Mutating a minibinder against RsbS

The starting design was a 73-residue helical minibinder that sat with its first, third and fourth helices against RsbS, the bacterial RsbT antagonist protein. All structures and effects described here came from computation, not experiment.

Target sequence: MDRIPILRMGEFLLVTIQVDMQDQMALRLQDDLTSKIEKTGAKGVLIDISALEMVDSFIGRMIANISGMSRILDAQTVVVGMQPAVAITLVELGLSLPGVKMALDVERGMNYLRSLYAEDAPDADAEPDDDEPAPGNRGPSTGKGSGHAGSEQW

Starting binder: MKKNEEQIEKLIKAVEEKFGIPQEKSKKIIKEAAELDSVEYAEEEFNKLVDGEEENIHGIILIVVLQLKKANQ

Binder helix 1 lay along target I88, V91 and E92, with its F19 reaching the target loop from G94 to S96. Helix 4 covered target P84, S96 and M102 to L104, while helix 3 met target K101, L104 and R108. Below, residues numbered 81 or higher belong to the target, and the rest to the binder. Each round mutated the parent sequence, meaning the best design so far.

Round 1 changed Q to E at position 7, E to R at position 53 and E to R at position 55. Q7 had grazed target P84, A85 and I88, E53 had brushed S96, and E55 had formed a salt bridge with K101. Predicted affinity decreased. E7 rested on P84, but neither arginine held a contact. Replacing the acidic partner of K101 with a like charge probably contributed.

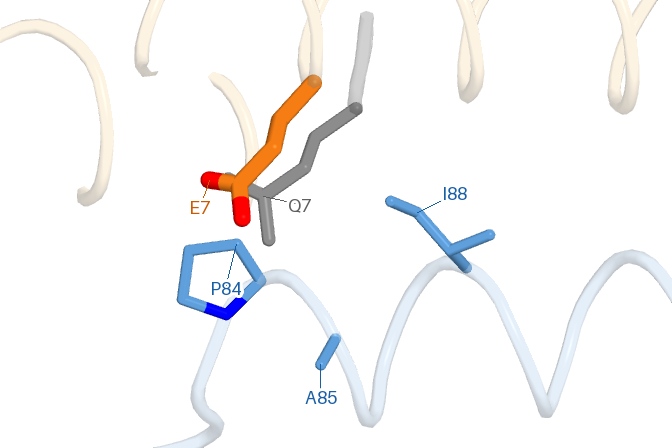
Q to E at position 7, with the old side chain gray, the new one orange and target P84, A85 and I88 blue. Throughout, dashed lines are the polar contacts of just the one model drawn; some don't hold up in repeat predictions, and the text doesn't count them.

Round 2 combined K to I at position 10, E to W at position 43, G to W at position 59 and L to I at position 68. K10 had leaned on target I88 and L68 on P84, while E43 and G59 had skimmed M102. The modelled interaction became far weaker. No reliable binding pose emerged, perhaps because two tryptophans were too bulky beside the target strand.

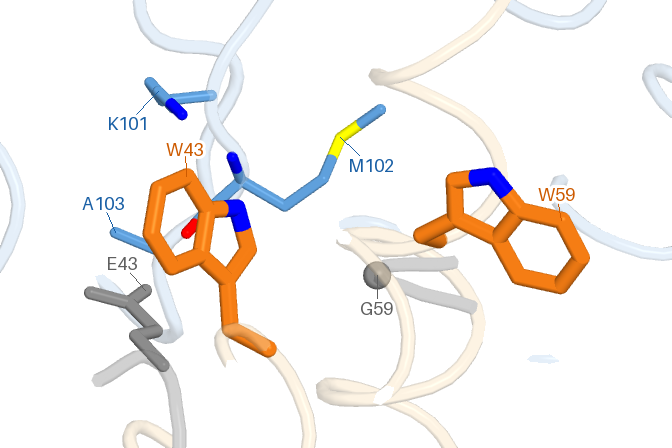
E to W at position 43 and G to W at position 59, overlaid on the parent pose near target K101, M102 and A103.

Round 3 altered helix 1: K to N at position 10, L to A at position 11 and K to N at position 18. K10 and L11 had covered target I88, and K18 had hydrogen-bonded to the E92 backbone. The calculation strongly disfavored this variant and could not place it with confidence. The shorter side chains may have left the target helix poorly covered.

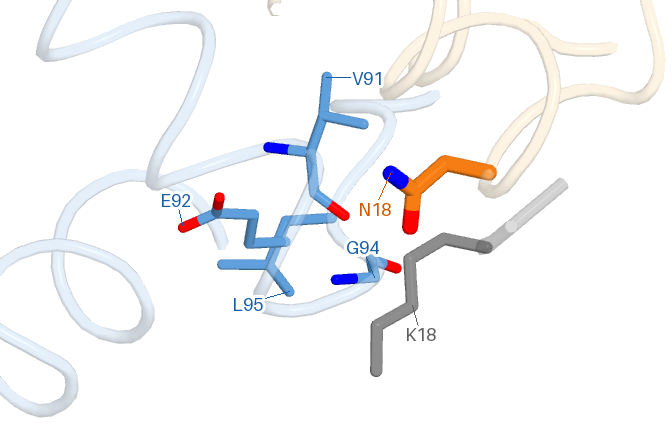
K to N at position 18, overlaid on the parent pose near target V91, E92, G94 and L95.

Round 4 introduced L to Y at position 49, I to Y at position 63, Q to R at position 67 and A to E at position 71. I63 had touched target M102 and A103, Q67 had touched L104, and the other two had no lasting contact. Predicted affinity increased, and this variant became the parent sequence.

In a shifted pose, Y63 hydrogen-bonded to the target M82 backbone and lay against M82 and A87. R67 bonded to the G81 and M82 backbone while resting on P84 and L104. Y49 reached V91, and E71 reached P84. Long side chains with hydrogen-bond donors plausibly suited this loop, since they can cover nonpolar surface while reaching exposed carbonyls, though no single mutation could be credited.

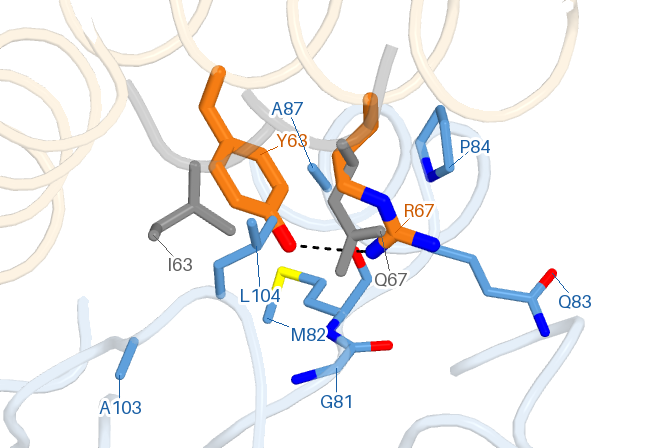
Q to R at position 67 and I to Y at position 63, near target G81 to P84, A87 and L104.

Round 5 tried K to E at position 18, N to D at position 47 and R to E at position 67. K18 had touched target E92, N47 had bonded to the M102 backbone, and R67 to that of G81 and M82. Predicted affinity fell sharply, with no dependable pose. The new acids may have been repelled by E92 and the loop carbonyls.

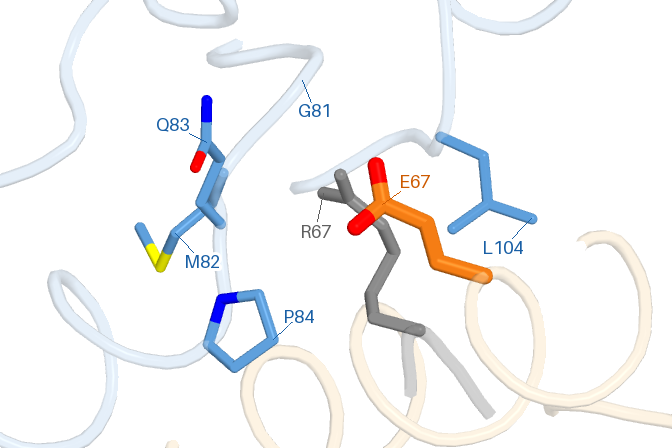
R to E at position 67, near target G81 to P84 and L104.

Round 6 made Y to L at position 49, R to Q at position 67 and E to K at position 71, at residues that had met target V91, the M82 loop and P84, respectively. The modelled interaction weakened greatly. As the binder shifted, L49 lost its contact and K71 only brushed Q83 and P84. Q67 bonded to M82 but not G81. Y63, still present, apparently could not sustain the earlier gain among these neighbors.

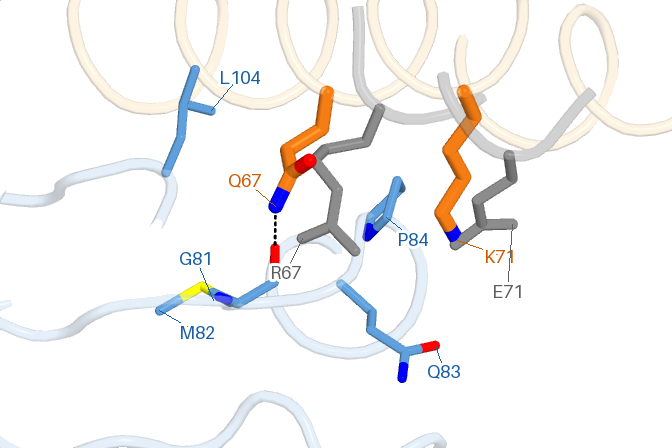
R to Q at position 67 and E to K at position 71, near target G81 to P84 and L104.

Round 7 changed Q to M at position 7, L to S at position 11 and R to M at position 67. Q7 had grazed the target helix, L11 had covered I88, and R67 had bonded to G81 and M82. This set was heavily disfavored by the calculation, and its placement was uncertain. Methionine cannot replace arginine's hydrogen bonds, and serine offers little nonpolar surface, so either loss could have mattered.

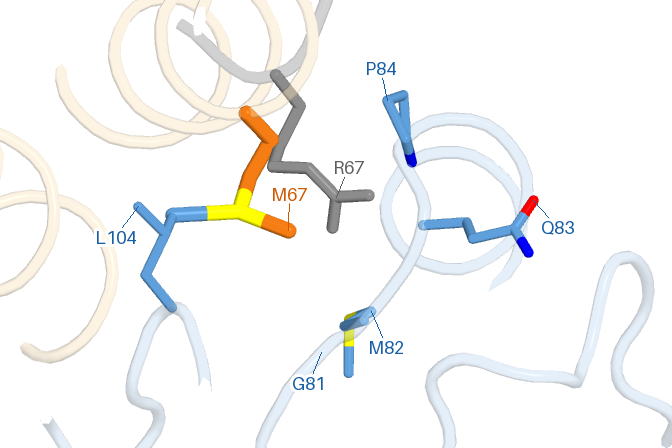
R to M at position 67, near target G81 to P84 and L104.

Round 8 brought L to G at position 11, F to L at position 46 and V to F at position 50. L11 had sat on target I88, F46 on M82 and M102, and V50 on L97 and M102, with a backbone hydrogen bond to L97. A large decrease in predicted affinity followed. The pose moved, G11 hardly reached I88, and L46 and F50 disengaged, suggesting a loss of hydrophobic fit at two patches.

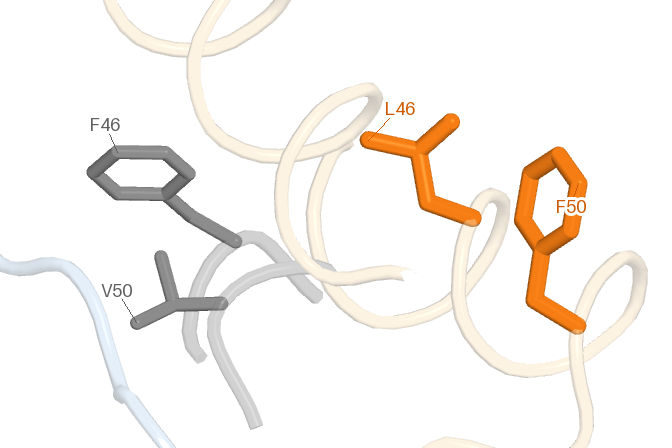
V to F at position 50 and F to L at position 46, with the parent overlaid on the new pose and no target residue near enough to draw.

Round 9 tested E to D at position 43, D to M at position 51, Y to I at position 63 and L to V at position 68. E43 had paired with target R108 and bonded to the L104 backbone. D51 and Y63 had bonded to the backbone of G99 and M82, respectively, and L68 had touched P84. The modelled interaction got much weaker. In the altered pose, D43 merely touched R108, M51 was free, I63 returned to M102 and A103, and V68 scarcely reached P84. The missing polar bonds were a likely cause.

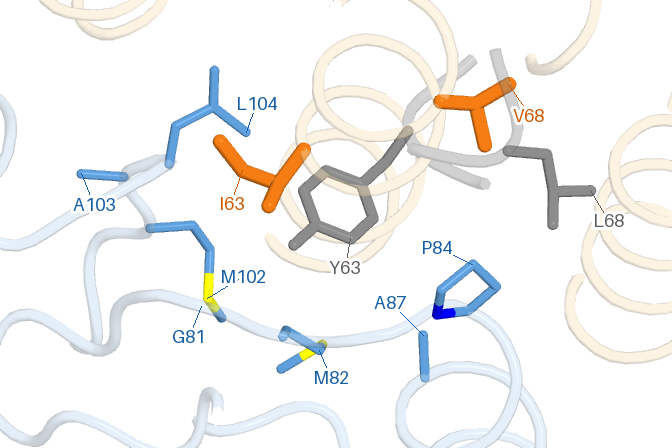
Y to I at position 63 and L to V at position 68, near target M82, P84, A87, M102 and A103.

Round 10 combined K to G at position 18, N to K at position 47 and R to E at position 67. K18 had contacted target E92, N47 both K101 and M102, and R67 the M82 loop. Predicted affinity dropped steeply, and no trustworthy pose was found. Lysine near K101 and glutamate near backbone carbonyls may both have been electrostatically costly.

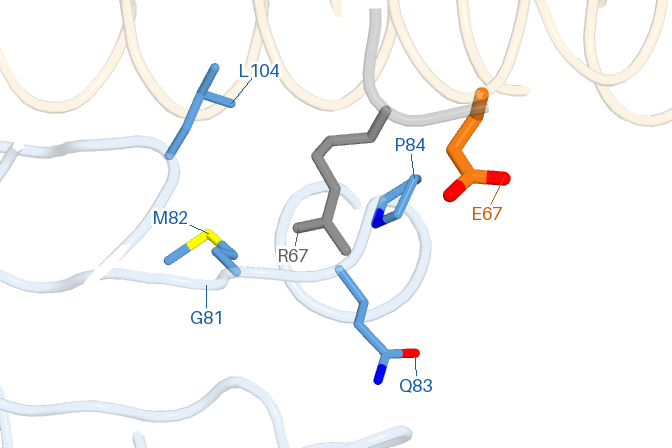
R to E at position 67, beside target G81, M82, Q83, P84 and L104.

Round 11 made Q to M at position 7, K to F at position 18, Y to F at position 49 and R to K at position 67. Q7 had skimmed the target helix, K18 had touched E92, Y49 had touched V91, and R67 had bonded to G81 and M82. The calculation disfavored the variant. M7 settled on P84, A85 and I88, and both phenylalanines met V91, but K67 made neither backbone bond. Positive charge alone seemed a poor substitute for arginine's branched donor group.

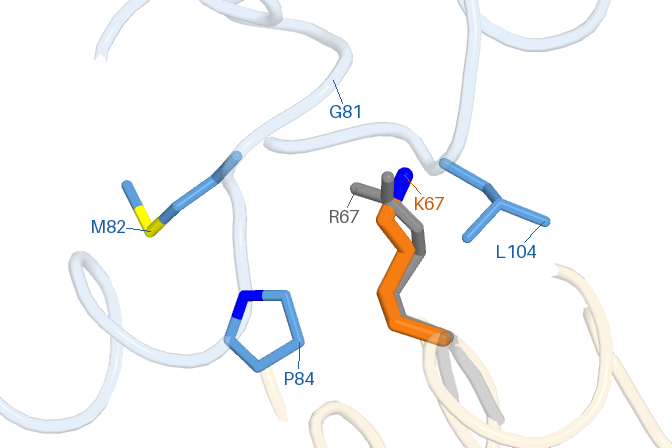
R to K at position 67, with the parent overlaid on the new pose near target G81, M82, P84 and L104.

Round 12 introduced V to L at position 15, G to Q at position 52, Y to W at position 63 and V to F at position 64. V15 had brushed target V91 and G52 had brushed S96, while Y63 had bonded to M82 and V64 had touched I88. The modelled interaction weakened. W63 kept the bond but lay on M102 to L104, L15 met V91, and F64 added P84. The larger rings may have driven the accompanying shift, which parted Y49 from V91 and V50 from L97.

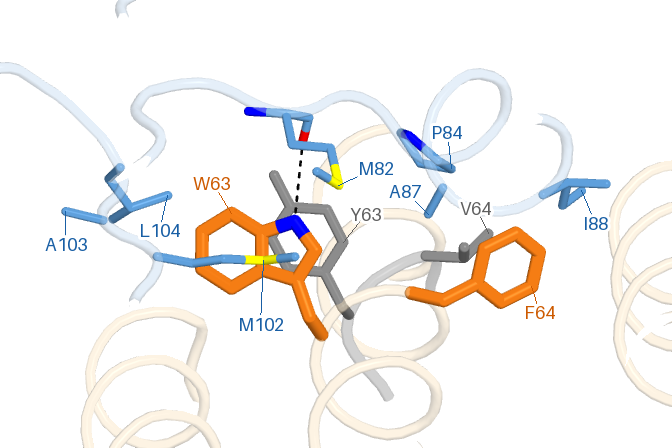
Y to W at position 63 and V to F at position 64, near target M82, P84, I88 and M102 to L104.

Round 13 tried V to L at position 15, E to L at position 43, D to T at position 51 and Y to R at position 63. V15 had grazed target V91, E43 had paired with R108, D51 had bonded to G99, and Y63 to M82. Predicted affinity decreased greatly, leaving no credible pose. Leucine cannot form a salt bridge, and arginine may have suited the nonpolar M82 and A87 poorly.

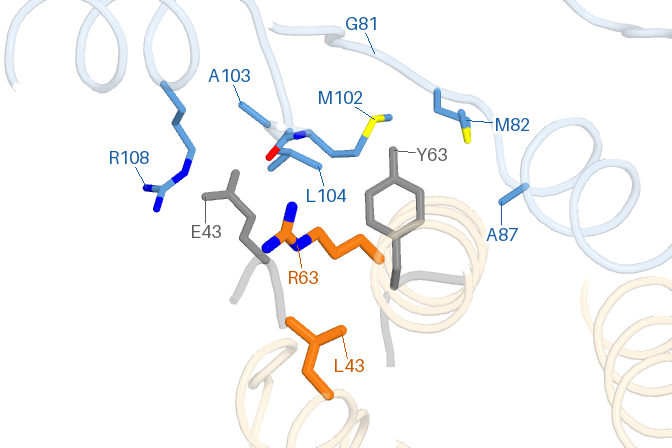
Y to R at position 63 and E to L at position 43, overlaid on the parent pose near target M82, A87, L104 and R108.

Round 14 changed K to R at position 10, F to I at position 46 and N to A at position 56. K10 had rested on target I88 and F46 on M82 and M102, while N56 had no stable contact in this parent. The modelled interaction got stronger, and all three mutations entered the parent sequence.

R10 kept I88 and added a salt bridge with target E92, I46 held M102, and A56 fitted against S96. The binder shifted, bringing L11 and F19 onto V91 as Y49 left it. The new charge pair and closer seating of helix 1 were plausible reasons, although the mutations were not tested separately.

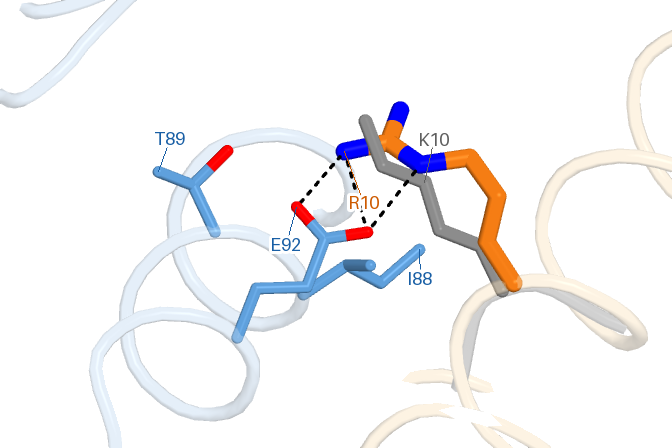
K to R at position 10, with the parent overlaid on the new pose near target I88, T89 and E92.

Round 15 swapped E to K at positions 17, 32 and 44, none of which had steadily touched the target. The calculation strongly disfavored the result. The lysines found no partners either, yet the pose changed, separating F19 from target L95 and S96 and breaking the bond from E43 to L104. Direct contacts did not explain this, but longer-range repulsion from target K101 and R108 was one possibility.

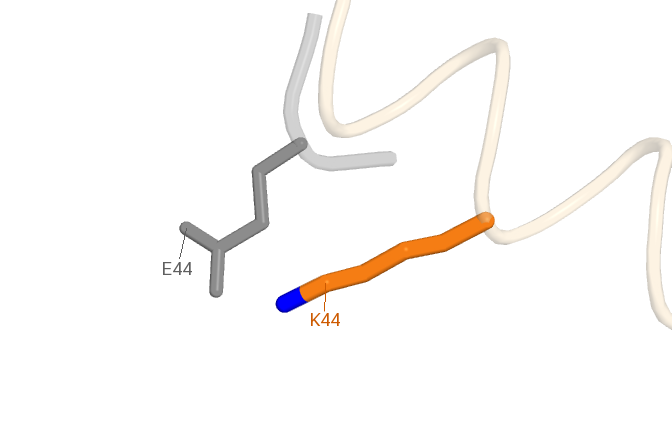
E to K at position 44, with the parent overlaid on the new pose and no target residue near enough to draw.

Round 16 tested I to L at position 8, Y to E at position 41, V to E at position 50 and R to Q at position 67. I8 and Y41 had lacked steady contacts, V50 had lain on target G99 and K101 with a backbone bond to G99, and R67 had engaged M82, P84 and L104. Predicted affinity went down. Q67 preserved those contacts while E50 kept none, which pointed tentatively to the binder loop.

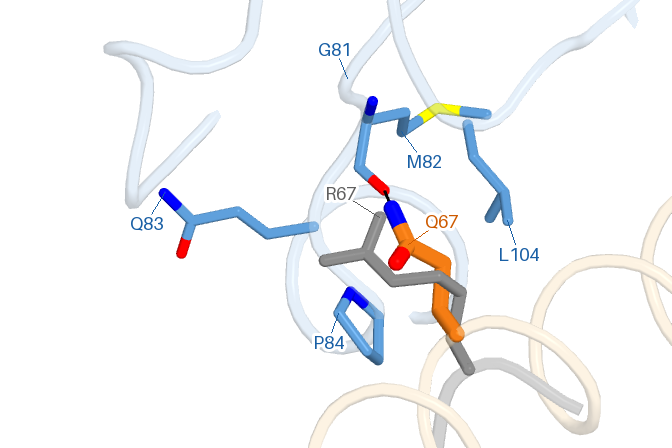
R to Q at position 67, near target G81 to P84 and L104.

Round 17 combined L to M at position 11, V to M at position 15, F to Y at position 19 and L to Y at position 68. L11 had covered target I88 and V91, V15 had brushed V91, F19 had spanned V91 and G94 to S96, and L68 had touched P84. The modelled interaction became much weaker. With the binder displaced, M11 kept I88, M15 met V91 and Y68 kept P84, but Y19 retained only V91. Its added hydroxyl may have fitted poorly against the target loop.

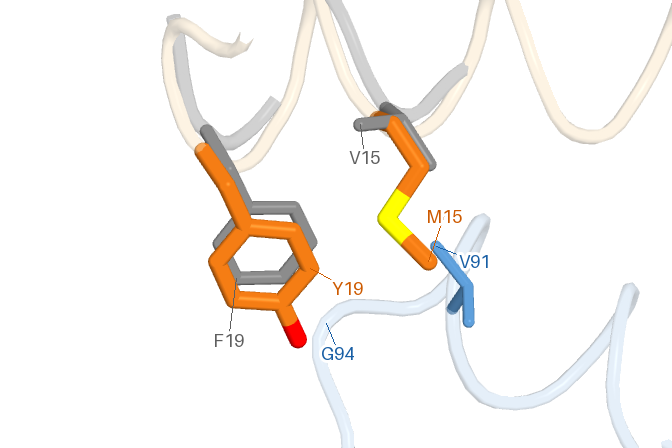
F to Y at position 19 and V to M at position 15, with the parent overlaid on the new pose near target V91 and G94.

The best design was that of round 14, carrying its three mutations and the four from round 4. Its interface was confidently modelled, and its predicted affinity was far higher than at the start.

Final binder: MKKNEEQIERLIKAVEEKFGIPQEKSKKIIKEAAELDSVEYAEEEINKYVDGEEEAIHGIILYVVLRLKKENQ

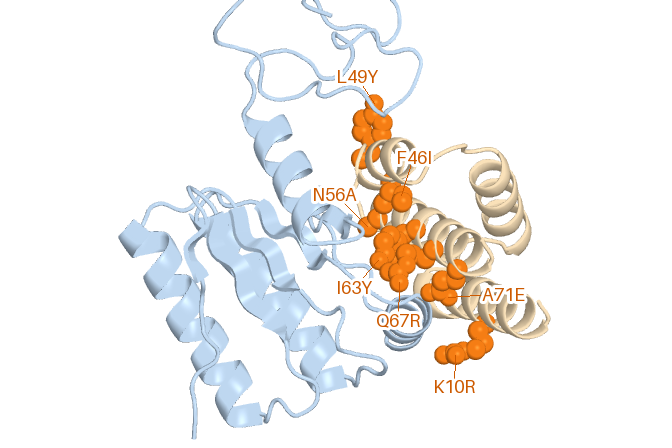
The final complex, with the target pale blue, the binder pale orange and side chains that differ from the start as orange spheres.

Overall, the predictions favored nonpolar cover for target I88, V91, S96 and M102, supplied by binder L11, A14, F19, I46, A56, I57, I60 and V64, with L68 on target P84. Around this, they favored hydrogen bonds to exposed target backbone: from Y63 and R67 to M82, from N47 to M102 and from the V50 backbone to G99. They also favored complementary charges, with binder R10 facing target E92, and binder E40 and E43 facing target R108.

Because mutations always came in groups, the warnings remained inferences. The calculation disfavored sets that shrank L11, replaced F19, V50, Y63 or R67, removed the glutamate at position 43, or turned acidic residues into basic ones, even outside the contact surface.